Scientist: How does a minibinder cover a site that mixes greasy helical surface, an open strand edge and charged side chains? The target is a CdiI immunity protein domain-containing protein from Actinomycetes.

Target sequence: MPGSVTIGHTDALVMLSHDDAKRLSTVLREMSDLLGQSGPNRLSDAQVSALCEGKAHPRDEFTEWSRRVGEYLKAHL

Starting binder: SGPVYKSLSDLARHYAVQAFLARELREGRIPEGNFRSIRGIFRGLYAIADSMEERKRRGEVPEENIKDLEEIFSEAEGDRAYFERLFEELERQ

In silico complex, binder last:
């Protein structure tokens, strides 16, 4: 029988070591910082749209995804 | 603290972001003020891939996930030497 920890019907889960979860938390902060830049460092809306596969609110969607994953990792670290 | 789980699709998304940034960086479309963040992203993802490869060698990765993990990591490994050299050059400046 499928395990109770499966998210979605076909999406397998992989366990991360504690160290890898810390690394990933850092990566998510860097990604959020990258997309939160203003002024001359800001990535263009076209770049962010391409990164997010044309979703309706690409910066908002990426920010919420990063926040959700980051909070999950923090809760388990 | 409990075990930390990640869906394969979420993991793949992190590496898809790296692939996109790699293309933009090679094409000169990333402002230099972002290079520290991109270095951090790339080095973190390389380290996670290395750790997962080691666990795979020890038989600690479920067999049904091995092909998908290899696909997730493959593009990053293909240009890793180039980006590690680039980041080392930038640190010397």
């Amino acid at each position: 029988m499928p395990g109770s920890v499966t998210i979605g019907h076909t999406d397998a889960l992989v366990m991360l070591s504690h160290d890898d979860a810390k690394r990933l938390s850092t990566v998510l902060r860097e990604m959020s910082d990258l997309l939160g830049q203003s002024g001359p460092n800001r990535l263009s809306d076209a770049q962010v749209s391409a990164l997010c596969e044309g979703k309706a609110h690409p910066r908002d969607e990426f920010t919420e995804w990063s926040r959700r994953v980051g909070e999950y990792l923090k809760a388990h670290l | 603290s409990g075990p930390v789980y990640k869906s394969l699709s979420d993991l793949a998304r992190h590496y898809a972001v790296q692939a996109f940034l790699a293309r933009e960086l090679r094409e000169g479309r990333i402002p230099e003020g972002n290079f520290r963040s991109i270095r951090g992203i790339f080095r973190g993802l390389y380290a996670i891939a290395d750790s997962m490869e080691e666990r795979k060698r020890r038989g600690e990765v479920p067999e049904e996930n091995i092909k998908d993990l290899e696909e997730i990591f493959s593009e990053a490994e293909g240009d890793r030497a180039y980006f590690e050299r680039l980041f080392e050059e930038l640190e010397r400046q």

Colleague: It has to combine nonpolar packing with hydrogen bonds. All structures and binding changes here are computed predictions, unconfirmed by measurement.

Scientist: What happens with Asp10→Phe and Gly33→Leu in the binder?

Colleague: That variant is predicted to bind far worse, so the start remains the running best. Asp10, in the first helix, hydrogen-bonds to target Trp65, while Gly33, in the second, only grazes target Asn41. The variant cannot be placed reliably on the target. Lost polar contact or added bulk could be responsible, and neither swap can be singled out.

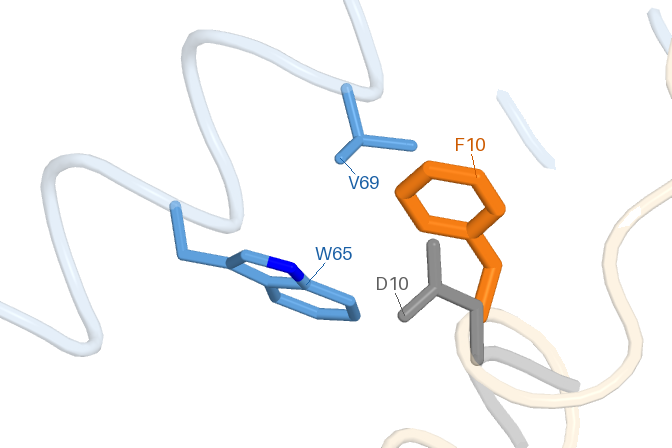
Asp10→Phe near target Trp65 and Val69, with the old side chain gray, the new one orange and target residues blue. Only one of the repeated predictions is pictured each time, with dashes for its possible hydrogen bonds; the description keeps to bonds found in a majority of the models.

Scientist: What about Tyr5→Phe with Val17→Phe?

Colleague: The pair is favored by the calculation and becomes the running best. On the binder's strand, position 5 still lies against target Leu13 and Met15 but loses a backbone hydrogen bond to Tyr72. In the first helix, Val17 meets target Met31, Leu51 and Phe62; Phe17 keeps these and reaches Leu34 and Leu35. Nearby, binder Phe20 gains target Leu43 and Val48. The larger side chain plausibly fills a hydrophobic hollow, though this variant alone cannot separate the swaps.

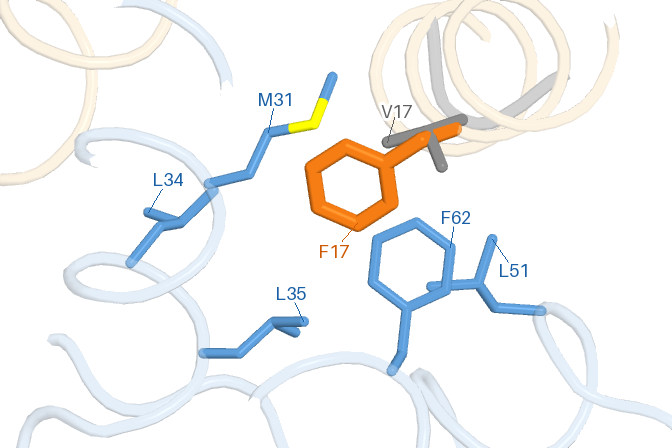
Val17→Phe among target Met31, Leu34, Leu35, Leu51 and Phe62.

Scientist: And His14→Ala on that background?

Colleague: It is expected to enhance affinity, and joins both phenylalanines in the running best. His14, in the first helix, presses against target Leu24, Leu28 and Trp65, which alanine only brushes. Binder Lys6 also trades target Leu16 for Val69 and Tyr72. My inference is that a bulky, polar imidazole suits this largely nonpolar patch poorly, so less contact can be preferable.

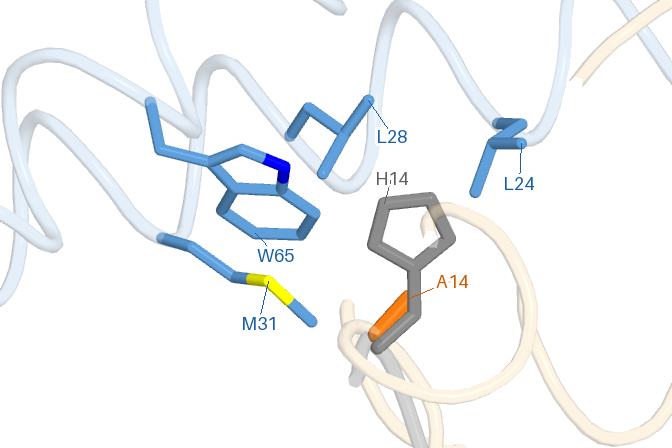
His14→Ala beside target Leu24, Leu28, Met31 and Trp65.

Scientist: What does Arg29→Gln do?

Colleague: Predicted binding is about the same, so it is not kept. Either loop residue hydrogen-bonds to target Gln47 through its backbone, which may explain why the side chain matters little.

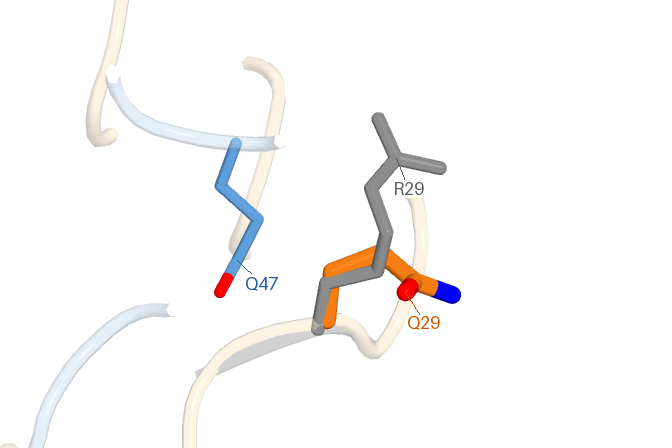
Arg29→Gln near target Gln47.

Scientist: And Glu71→Tyr, in the third helix?

Colleague: The calculation has no real preference, and Glu71 stays. It only skims target Val5, and tyrosine finds no lasting partner.

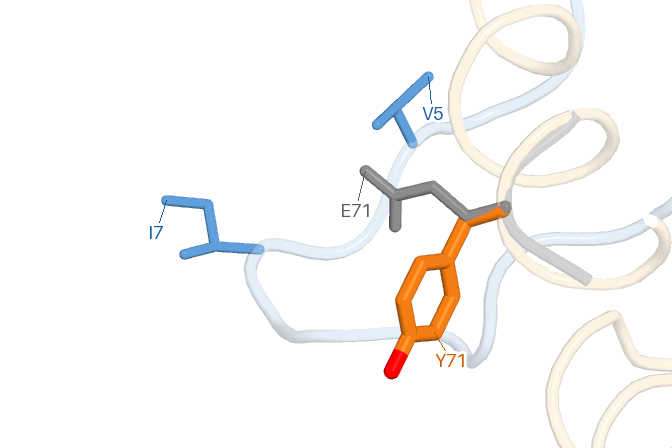
Glu71→Tyr with target Val5 and Ile7.

Scientist: Suppose Val4→Ile comes with Ser9→Tyr?

Colleague: Expected affinity hardly moves, and neither is adopted. On the strand, Ile4 preserves valine's backbone pairing with target Leu16 and its packing against Ala21 and His76. In the first helix, Tyr9 gives up serine's hydrogen bonds to target Asp11 and rests against Thr10. Gains and losses may cancel.

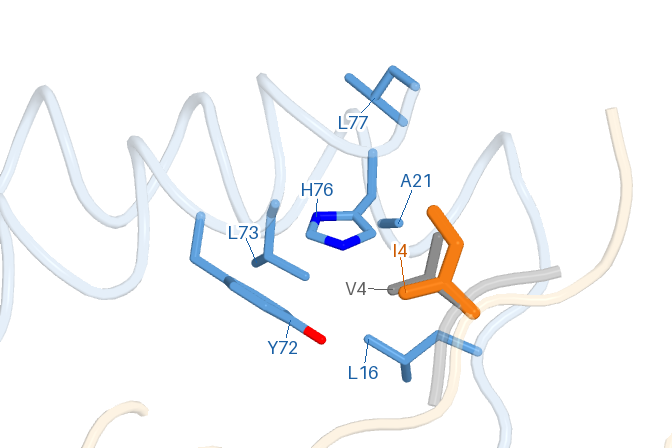
Val4→Ile near target Leu16, Ala21 and His76.

Scientist: How does Arg55→Lys fare?

Colleague: It is predicted to bind about equally, so Arg55 remains. Both cationic residues hydrogen-bond from the second helix to the backbone of target Met15, apparently doing the same job.

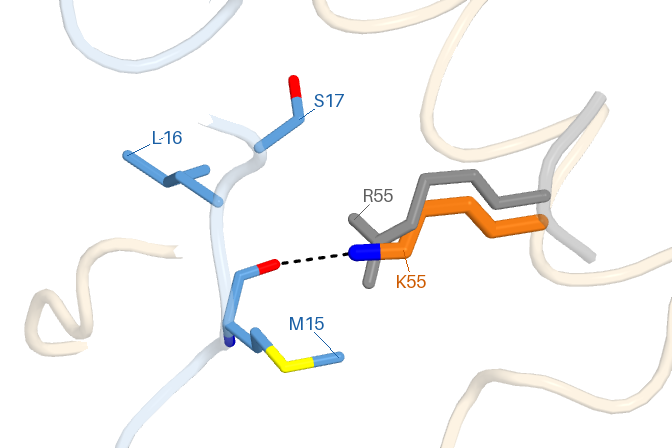
Arg55→Lys beside target Met15, Leu16 and Ser17.

Scientist: What about Pro31→Ala?

Colleague: That swap is neutral in the calculation and is set aside. Alanine sits against target Asn41 as the loop proline does, although neighboring binder Ile30 loses touch with target Leu43.

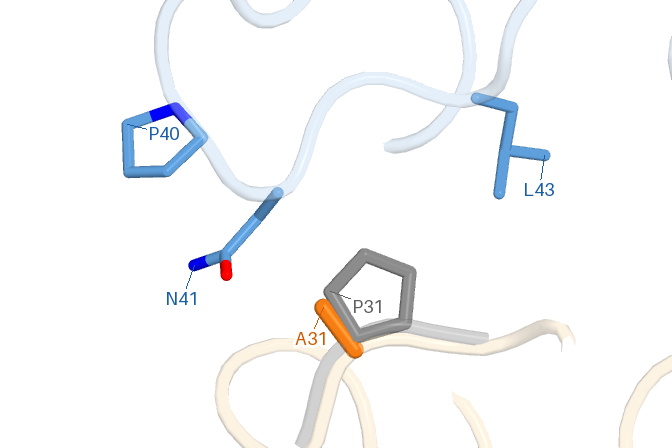
Pro31→Ala near target Pro40, Asn41 and Leu43.

Scientist: And Lys67→Arg?

Colleague: Modelled binding is essentially unchanged, as is the running best. Neither residue at this third-helix position holds a consistent contact with the target.

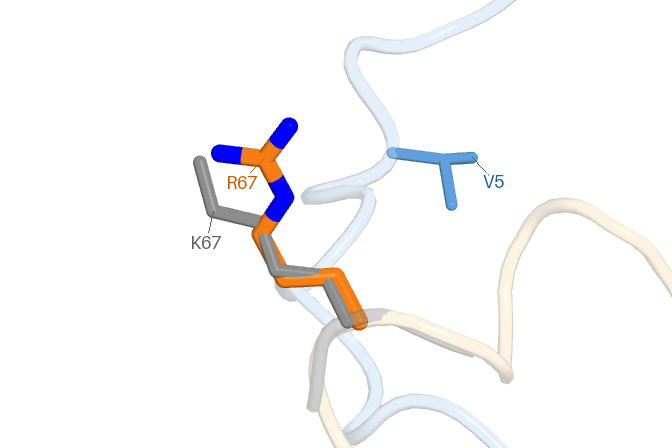
Lys67→Arg with target Val5.

Scientist: What comes of Phe17→Met together with Arg55→Val?

Colleague: They are expected to leave affinity about level, and are not carried forward. Met17 retains target Met31, Leu35, Leu51 and Phe62 but misses Leu34, while Val55 loses the hydrogen bond to target Met15. This suggests that a long, flexible hydrophobe can stand in for the ring, and that the hydrogen bond is dispensable.

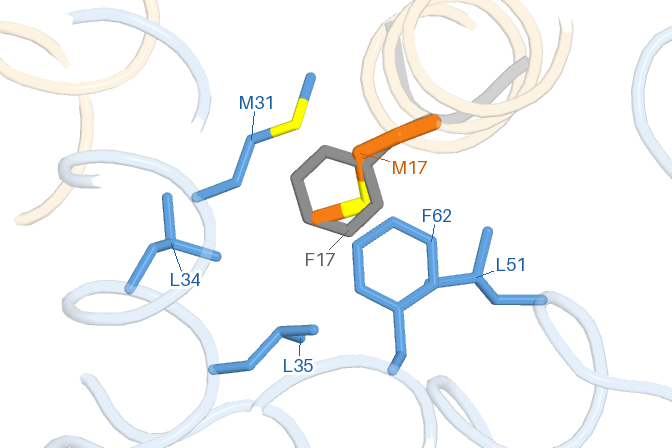
Phe17→Met among target Met31, Leu34, Leu35, Leu51 and Phe62.

Scientist: How about Leu11→Val and Arg23→Ala, both in the first helix?

Colleague: The calculation rates them about even with the running best, which stands. Leu11 lightly touches target Val14 and Leu24, and valine keeps only the former. Ala23 loses arginine's faint contact with target Ala50. There seems to be little here to lose.

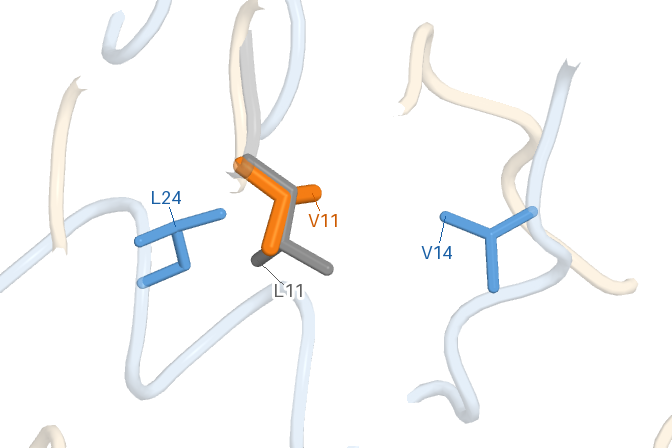
Leu11→Val near target Val14 and Leu24.

Scientist: And Phe5→Tyr with Ala47→Pro?

Colleague: No clear change in binding is predicted, so neither is retained. Tyr5 keeps target Met15 but loses Leu13, and Pro47, in the second helix, meets target Arg23 as alanine does. Proline often strains a helix, and the contacts do not explain its tolerance here.

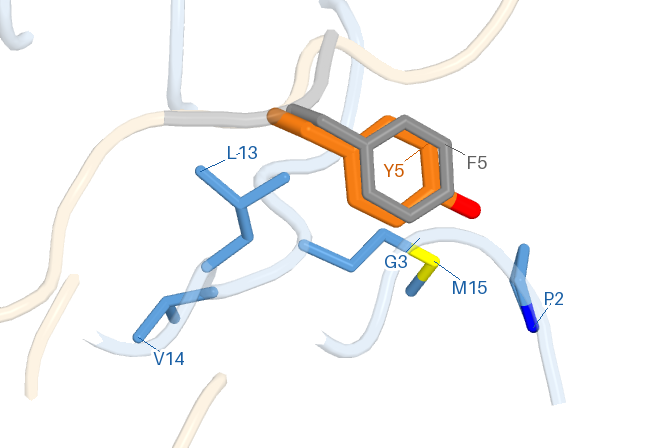
Phe5→Tyr near target Leu13, Val14 and Met15.

Scientist: What does Ala47→Glu do alone?

Colleague: Computed affinity stays about the same, and alanine remains. Glutamate keeps the packing against target Arg23 and adds a salt bridge, while binder Ser9 loses a hydrogen bond to target Asp11. The new charge pair may barely repay the cost of shedding water.

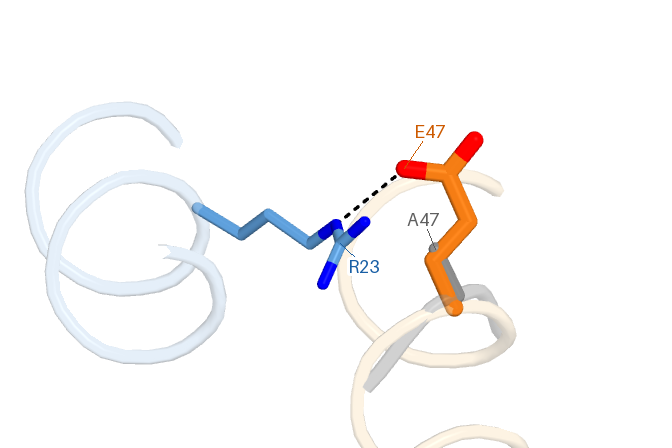
Ala47→Glu beside target Arg23.

Scientist: What about Ala14→Thr and Ser37→Thr?

Colleague: They are neither favored nor disfavored by the calculation, so the running best holds. Thr14 settles against target Leu24 and Met31 more fully than alanine. In the second helix, Thr37 loses serine's hydrogen bond to target Glu30. Position 14 seems to accept a modest side chain, though opposing effects could be hidden.

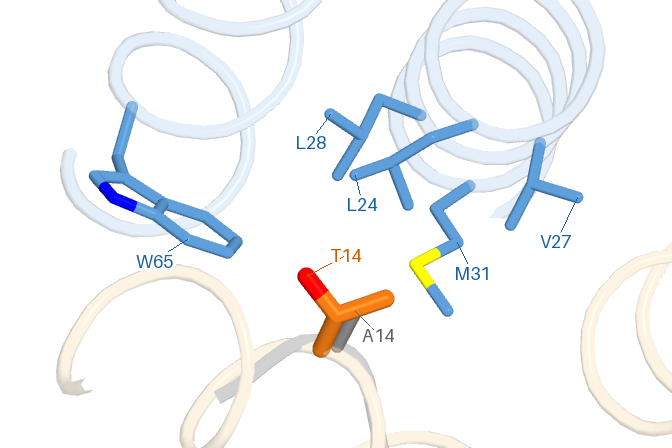
Ala14→Thr among target Leu24, Val27, Leu28, Met31 and Trp65.

Scientist: How do Glu24→Tyr and Leu69→Val fare?

Colleague: That variant is predicted to bind worse and is dropped. Glu24, in the first helix, hydrogen-bonds to target Gln47; tyrosine bonds to that residue's backbone instead and leans on it and Leu51. Binder Phe20 loses target Leu43 and Gln47, and binder Ile30 also loses Leu43. In the third helix, Val69 scarcely reaches target Val14, which leucine contacts well. Disturbed packing at either site could be the cause.

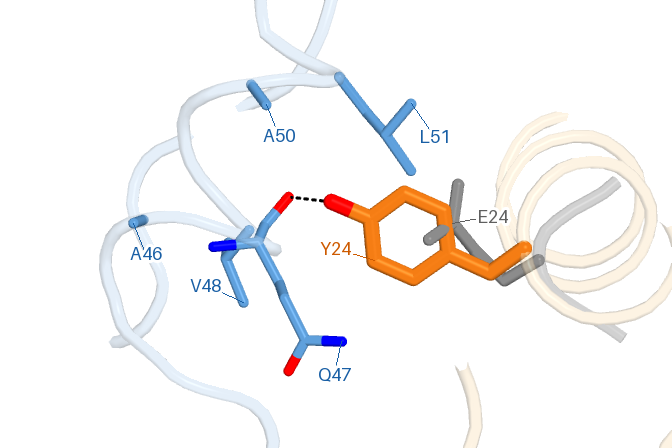
Glu24→Tyr near target Gln47, Ala50 and Leu51.

Scientist: And Phe17→Val by itself?

Colleague: It is expected to reduce affinity, so phenylalanine stays. Valine still meets target Met31, Leu51 and Phe62 but falls short of Leu34 and Leu35. Binder Leu21 and Asn34 also lose their packing against target Leu34. This isolates position 17 and supports the idea that the hollow needs a large hydrophobe.

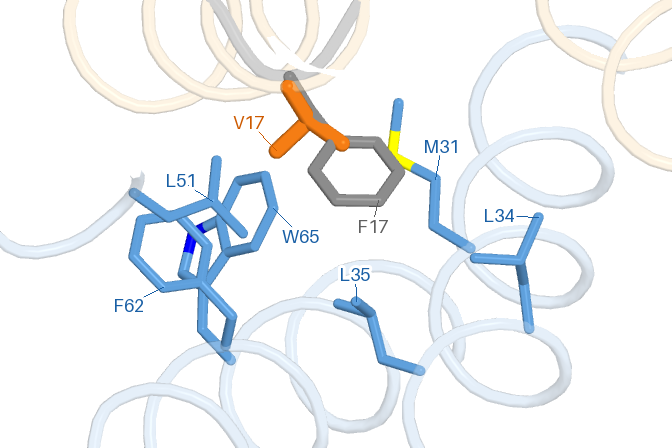
Phe17→Val among target Met31, Leu34, Leu35, Leu51 and Phe62.

Scientist: Which design is best overall?

Colleague: The one carrying Tyr5→Phe, His14→Ala and Val17→Phe. It is predicted to bind far better than the start, with a confidently modelled interface.

Its sequence is: SGPVFKSLSDLARAYAFQAFLARELREGRIPEGNFRSIRGIFRGLYAIADSMEERKRRGEVPEENIKDLEEIFSEAEGDRAYFERLFEELERQ

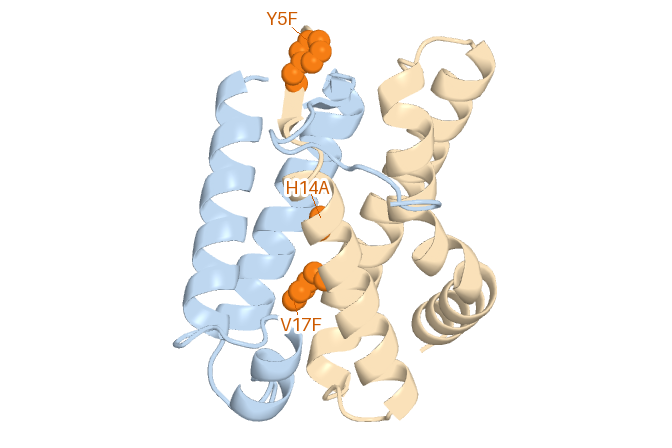
The whole final complex, with the target pale blue, the binder pale orange and side chains that differ from the start as orange spheres.

Scientist: So what does this target want from a binder?

Colleague: The predictions favor a large hydrophobe at binder position 17, facing target Met31, Leu34, Leu35, Leu51 and Phe62. Phenylalanine serves, and methionine appears tolerated. At position 14 they favor something small, alanine or perhaps threonine. Position 5 shows no clear preference between phenylalanine and tyrosine.

Around that core, the modelled interface pairs the backbones of binder Val4, Lys6 and Leu8 with target Leu16, Val14 and Ala12. Binder Phe20, Ile41 and Ile48 supply nonpolar packing, and binder Arg13 forms a salt bridge with target Glu61, though no variant tests those side chains.

The calculations argue against valine at 17 and histidine at 14. They also disfavor Phe10 with Leu33, and Tyr24 with Val69, so the cautious choice is to keep binder Asp10, Gly33, Glu24 and Leu69. Swaps at the fringe, even one adding a salt bridge, bring little predicted benefit compared with matching side-chain size to the nonpolar center.